Mutating a minibinder against a DUF559 protein

The target was a DUF559 domain-containing protein from the Microgenomates group, possibly just one domain of it, and the binder was a 66-residue, three-helix miniprotein.

Target sequence: MGTYTFTEQARALYEALVRKGLMASPEHNDGHKRVDIAIIPAKIYIEIDGLQHFTDPKQIEADFSRDHHSDVGHFDTIRIPNIIIKNHLDEVVNAIAEVVAKRIQK

Starting binder: SAELRERDALLKVILETVGRGESAEVKRRIFRRLIRELSEAVESGESLEDVAAAEMARVIREALPR

Predicted structure:
Amino acid sequence: MGTYTFTEQARALYEALVRKGLMASPEHNDGHKRVDIAIIPAKIYIEIDGLQHFTDPKQIEADFSRDHHSDVGHFDTIRIPNIIIKNHLDEVVNAIAEVVAKRIQK
Amino acid sequence: SAELRERDALLKVILETVGRGESAEVKRRIFRRLIRELSEAVESGESLEDVAAAEMARVIREALPR
């Protein structure tokens, strides 16, 4: 497994989204935080994350299934491991483009 | 093992994308599918990244559109 810089994977995803005709904004700052990529018309933020160390899938399930209270209400964040950008860019870009088209078309 | 830790890290990152308002029961079903698929990749020696990418694409399509 190779490790690439965050900037390289973020650039690759951004360029692919632009080639698909999506209105992507790199390194977007909304006045409170910076996200790696934003697709504002679809209200989507994209963060590219390195893998983190986890010790127990039961804890992951508990955290995932817990109700959470979020006040970000207007944007959904897609988090993508950097290794998936490295090796499977087209699959991810196609899925994002499909969701964006649905959100923009009403 | 290192493979199991990688599985868990990928699982966590992918699941964070689907944290929008689904019921706990739907979330558990998604969790069970993902951990099964990723664990089978570990067991068989399949590329963990290939399986994770396919599941990430499925999760994006299933969880975000409305």

The site centred on a target strand, Asp76 to Pro81, with the Leu51 loop and helices carrying Ile60, Phe64, His88 and Ala95 around it. Binder helix 1 ran from that loop to the strand, helix 2 met Phe64, and helix 3 lay against His88 and Ala95. All structures and binding changes here came from a prediction model's assessment of each variant's interface, not from measurement. Each step was compared with the working design, the best so far, and mutations always refer to the binder.

1. With Leu10Glu and Leu15Glu, predicted affinity fell sharply. The leucines had rested on the target's Leu51 and Pro81, and on Phe64, respectively. The variant could not be placed with confidence, perhaps because carboxylates are costly to bury against nonpolar surfaces.

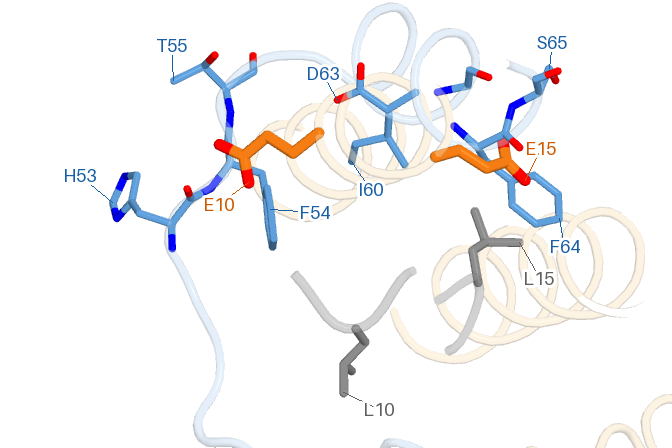
Leu10Glu and Leu15Glu overlaid on the earlier pose near target Phe54, Ile60 and Phe64, with old side chains gray, new ones orange and target residues blue. The close-ups each come from a single predicted structure, whose polar contacts are dashed; the discussion ignores those that don't recur across predictions.

2. Lys12Asp with Val13Trp ranked far lower. Lys12 had lain against target Ile60, and Val13 against Arg79, Ile80 and Pro81. No reliable pose emerged, but aspartate lacks lysine's long aliphatic stem, and tryptophan may have been too bulky for the strand.

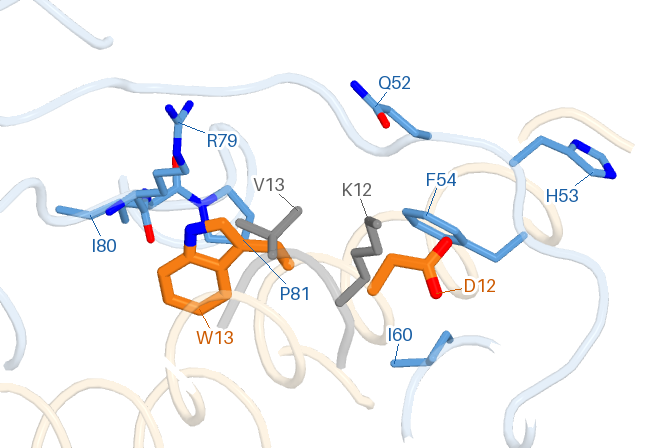
Lys12Asp and Val13Trp overlaid on the earlier pose, with target Ile60, Arg79 and Pro81.

3. Ala9Pro and Val18Ala made the modelled interface deteriorate badly, leaving the binding mode uncertain. Ala9 had sat against target Leu51, Gln52 and Phe54, and Val18 against Phe64. Proline could have distorted helix 1, while alanine offered less nonpolar surface than valine.

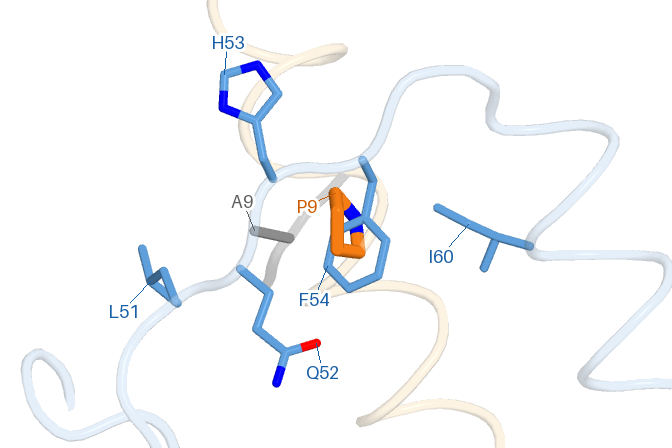
Ala9Pro overlaid on the earlier pose, with target Leu51, Gln52 and Phe54.

4. Leu11Lys plus Ala53Val brought a large fall in predicted affinity. Leu11 had touched target Ile60, and Ala53 had touched His88. The new arrangement was unresolved, so either a charge beside Ile60 or crowding at His88 could have been responsible.

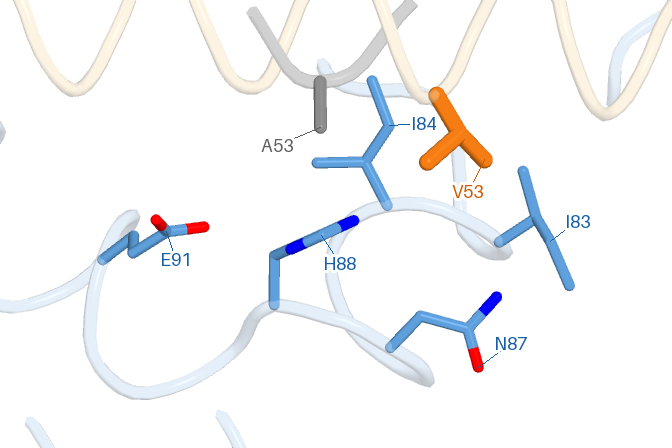
Ala53Val with target Ile84, Asn87 and His88.

5. The pair Lys12Pro and Ile30Thr ranked much lower, without a dependable pose. The original residues had contacted target Ile60 and Phe64, respectively. Proline removes a backbone hydrogen bond within a helix, and threonine is a smaller, more polar neighbour for an aromatic ring, so both were plausible causes.

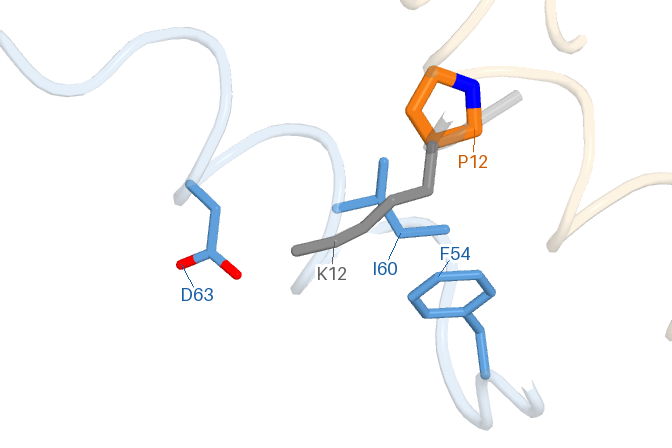
Lys12Pro overlaid on the earlier pose, with target Phe54, Ile60 and Asp63.

6. Arg5Tyr lowered predicted affinity. Arg5 had only grazed target His53 and Phe54, and the tyrosine variant had no convincing placement. Such slight contacts did not explain the loss.

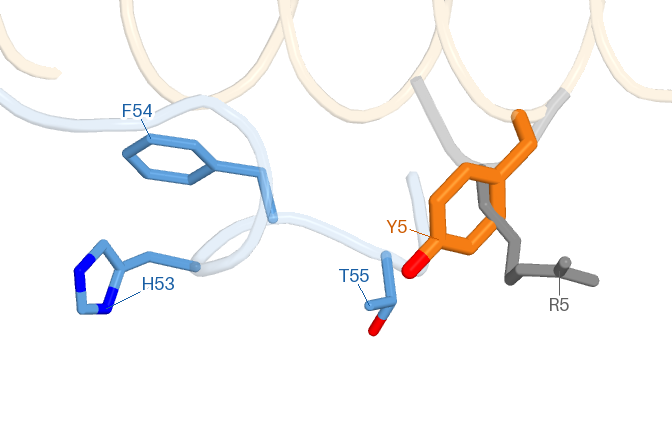
Arg5Tyr with target His53, Phe54 and Thr55.

7. After Asp50Glu and Ala53Ile, the modelled interface deteriorated severely. Both original residues had met target His88, with Asp50 hydrogen-bonding to it, and the variant's pose was unreliable. A longer acid might have misplaced that bond. Both branched replacements for Ala53 had now fared poorly, suggesting limited room, although neither was tested alone.

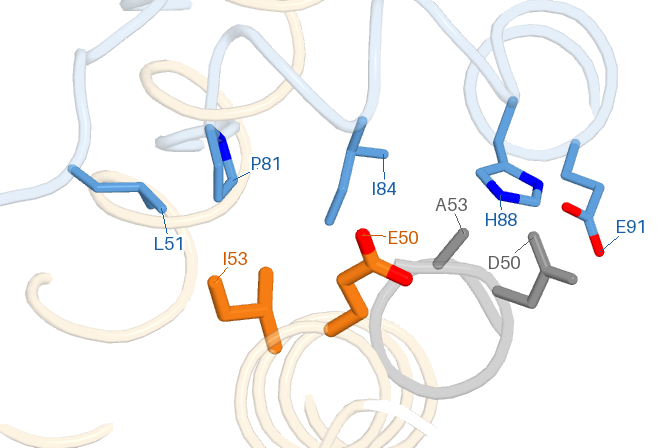
Asp50Glu and Ala53Ile overlaid on the earlier pose, with target Ile84, His88 and Glu91.

8. Asp8Glu ranked far lower. Asp8 had leaned on target Pro57, and adding one methylene while keeping the charge was enough to lose a confident pose. Side-chain length may have mattered, but that contact gave no clear reason for so large an effect.

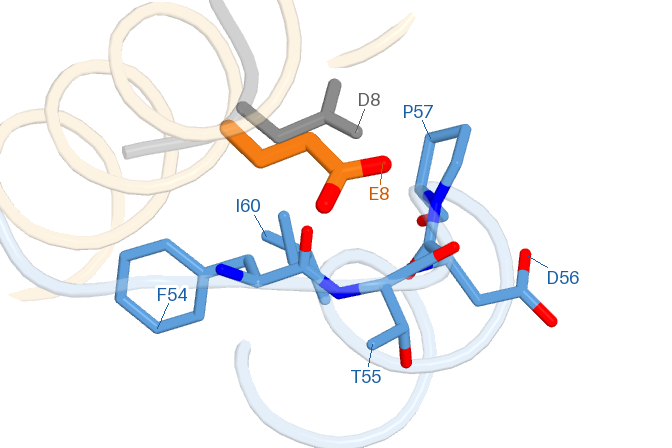
Asp8Glu overlaid on the earlier pose, with target Asp56, Pro57 and Ile60.

9. With Leu11Phe and Lys12Ala, predicted affinity fell. Both original side chains had packed against target Ile60, and their replacements could not be located reliably. Every change at these positions had accompanied a loss, consistent with Ile60 favoring the original aliphatic chains, though each came with a second mutation.

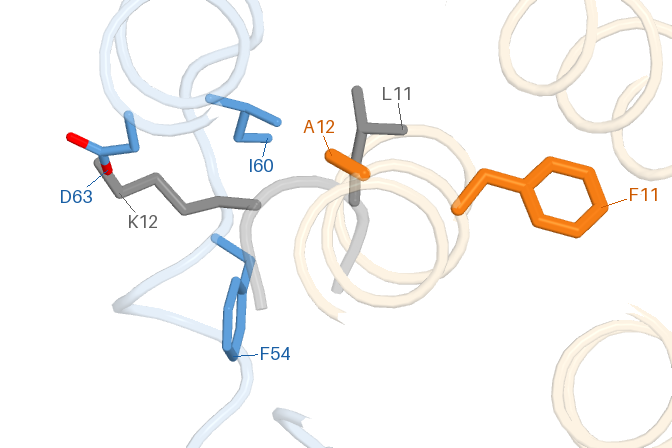
Leu11Phe and Lys12Ala with target Phe54, Ile60 and Asp63.

10. Glu6Asp together with Ala9Leu ranked lower and left the docking uncertain. Glu6 had only brushed target Leu51, whereas Ala9 sat against that loop. Leucine, like proline, may have fitted poorly in alanine's place, although Asp6 could also have contributed. The starting sequence remained the working design.

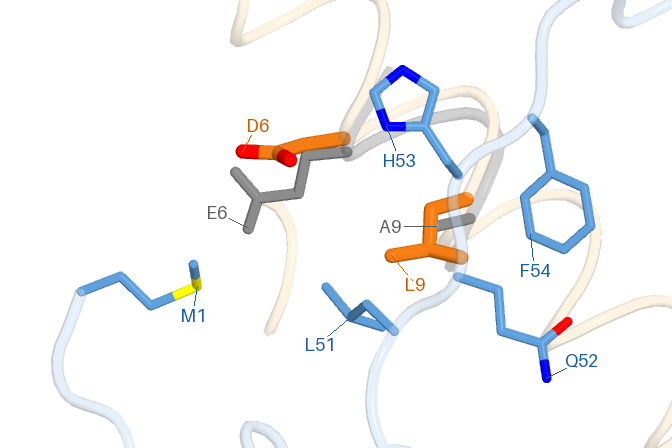
Glu6Asp and Ala9Leu overlaid on the earlier pose, with target Leu51, Gln52 and Phe54.

11. Leu10Phe raised predicted affinity greatly. The ring kept leucine's contacts with target Leu51 and Pro81 and also reached Ile83 and Ile84, apparently filling this hydrophobic patch more fully. Elsewhere, binder Glu49 gained contacts with target Asn87 and His88, hydrogen-bonding to the latter, while helix 2 gave up some packing on Pro57, Phe64 and Ser65. This variant became the working design.

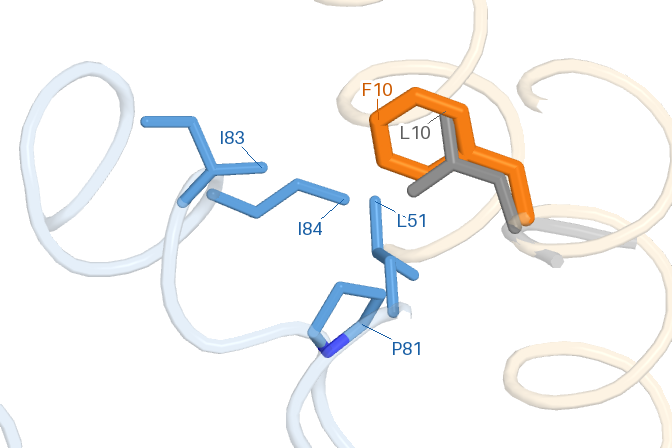
Leu10Phe with target Leu51, Pro81, Ile83 and Ile84.

12. With Glu16Asp and Gly19Pro, the modelled interface improved. Glu16 had formed a salt bridge with target Arg79 but lay close to the like-charged Asp49. The shorter Asp16 lost both the bridge and that close approach, while still touching Arg79. Pro19 settled against target Asp76, which glycine had scarcely reached. Binder Arg20 and Pro65 picked up target His68 and Lys102, respectively, and binder Met56 left Ile80. Reduced repulsion or a stiffer loop could have explained the gain, but their shares could not be separated. Both mutations were carried forward.

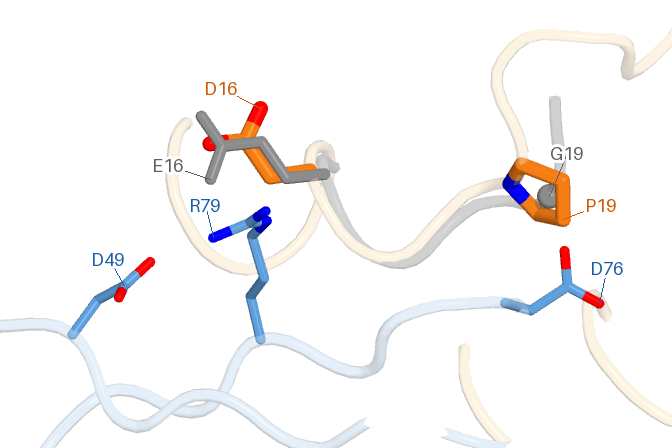
Glu16Asp and Gly19Pro with target Asp49, Asp76 and Arg79.

13. Arg20Ala left predicted affinity essentially unchanged. Alanine touched target His68 just as arginine had, suggesting that the long, charged side chain added little. The working design kept Arg20.

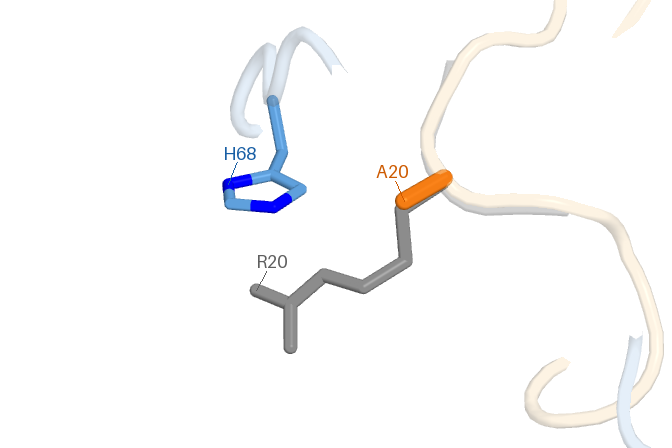
Arg20Ala with target His68.

14. Glu49Val ranked about the same. Glutamate's hydrogen bonds to target Asn87 and His88 gave way to valine packing on Ile83, and binder Pro65 gained a contact with Val99. The nonpolar contacts may have offset the polar ones, or neither mattered much. Glu49 was retained.

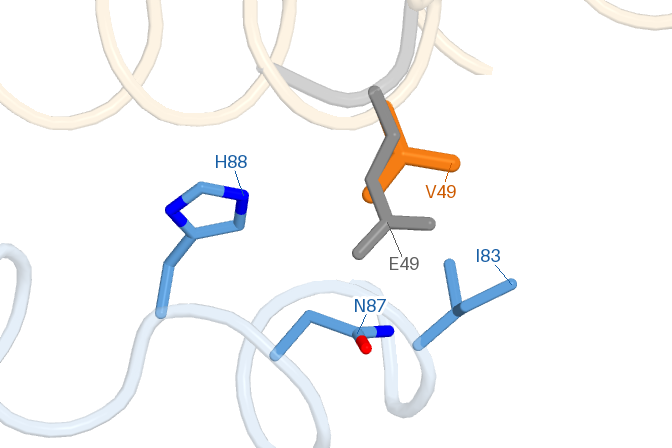
Glu49Val with target Ile83, Asn87 and His88.

15. On the reversion Phe10Leu, predicted affinity dropped steeply. Leucine still reached target Leu51, Pro81 and Ile84, but not Ile83. This supported the idea that the larger ring covered the patch better, and showed that Asp16 and Pro19 could not make up for its absence. Phe10 stayed.

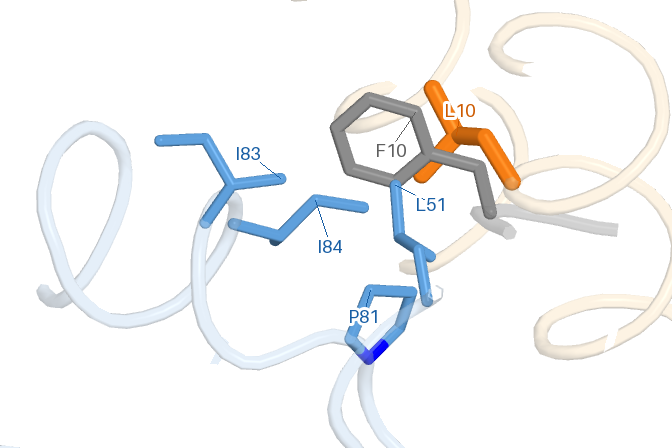
Phe10Leu with target Leu51, Pro81, Ile83 and Ile84.

16. Ala57Glu made little difference to the modelled interface. Alanine had hardly met target Glu91 and Ala95, whereas glutamate packed against both but brought its charge near Glu91. Binder Glu49 also gained a contact with Ile84 and lost its hydrogen bond to His88. Added packing and repulsion may have cancelled, and the mutation was not kept.

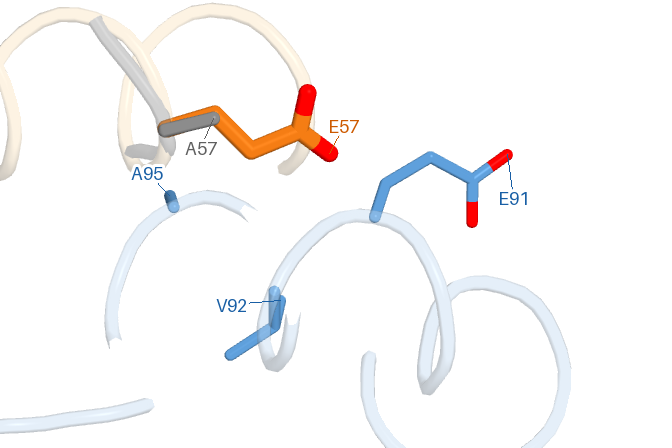
Ala57Glu with target Glu91, Val92 and Ala95.

The best design came from step 12 and carried Leu10Phe, Glu16Asp and Gly19Pro. It ranked far higher than the start, and its interface was predicted with confidence.

Final binder: SAELRERDAFLKVILDTVPRGESAEVKRRIFRRLIRELSEAVESGESLEDVAAAEMARVIREALPR

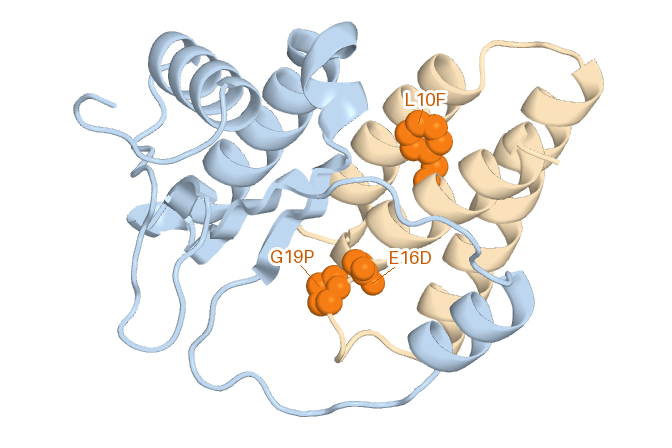
The whole final complex, with the target pale blue, the binder pale orange and side chains that differ from the start as orange spheres.

Above all, the predictions favored phenylalanine at binder position 10, covering the target's Leu51, Pro81, Ile83 and Ile84. They also favored, as a pair, a short acid at 16 beside target Arg79 and a loop proline at 19 against Asp76. Around these, the best model placed binder Leu11 and Lys12 on target Ile60, and Leu15, Val18 and Phe31 on Phe64. Binder Val13 and Thr17 met the strand, with Thr17 hydrogen-bonding to the Arg79 backbone, while Asp50 hydrogen-bonded to target His88. The binder's Ile60, Arg61 and Leu64, never varied, supplied further packing and a salt bridge to target Glu98.

Binder positions 20, 49 and 57 tolerated the substitutions tried, whereas the predictions favored keeping Arg5 and Asp8. On the weaker evidence of paired mutations, they argued against prolines within helix 1, charges in place of its interface leucines, and extra bulk at positions 9, 13 and 53.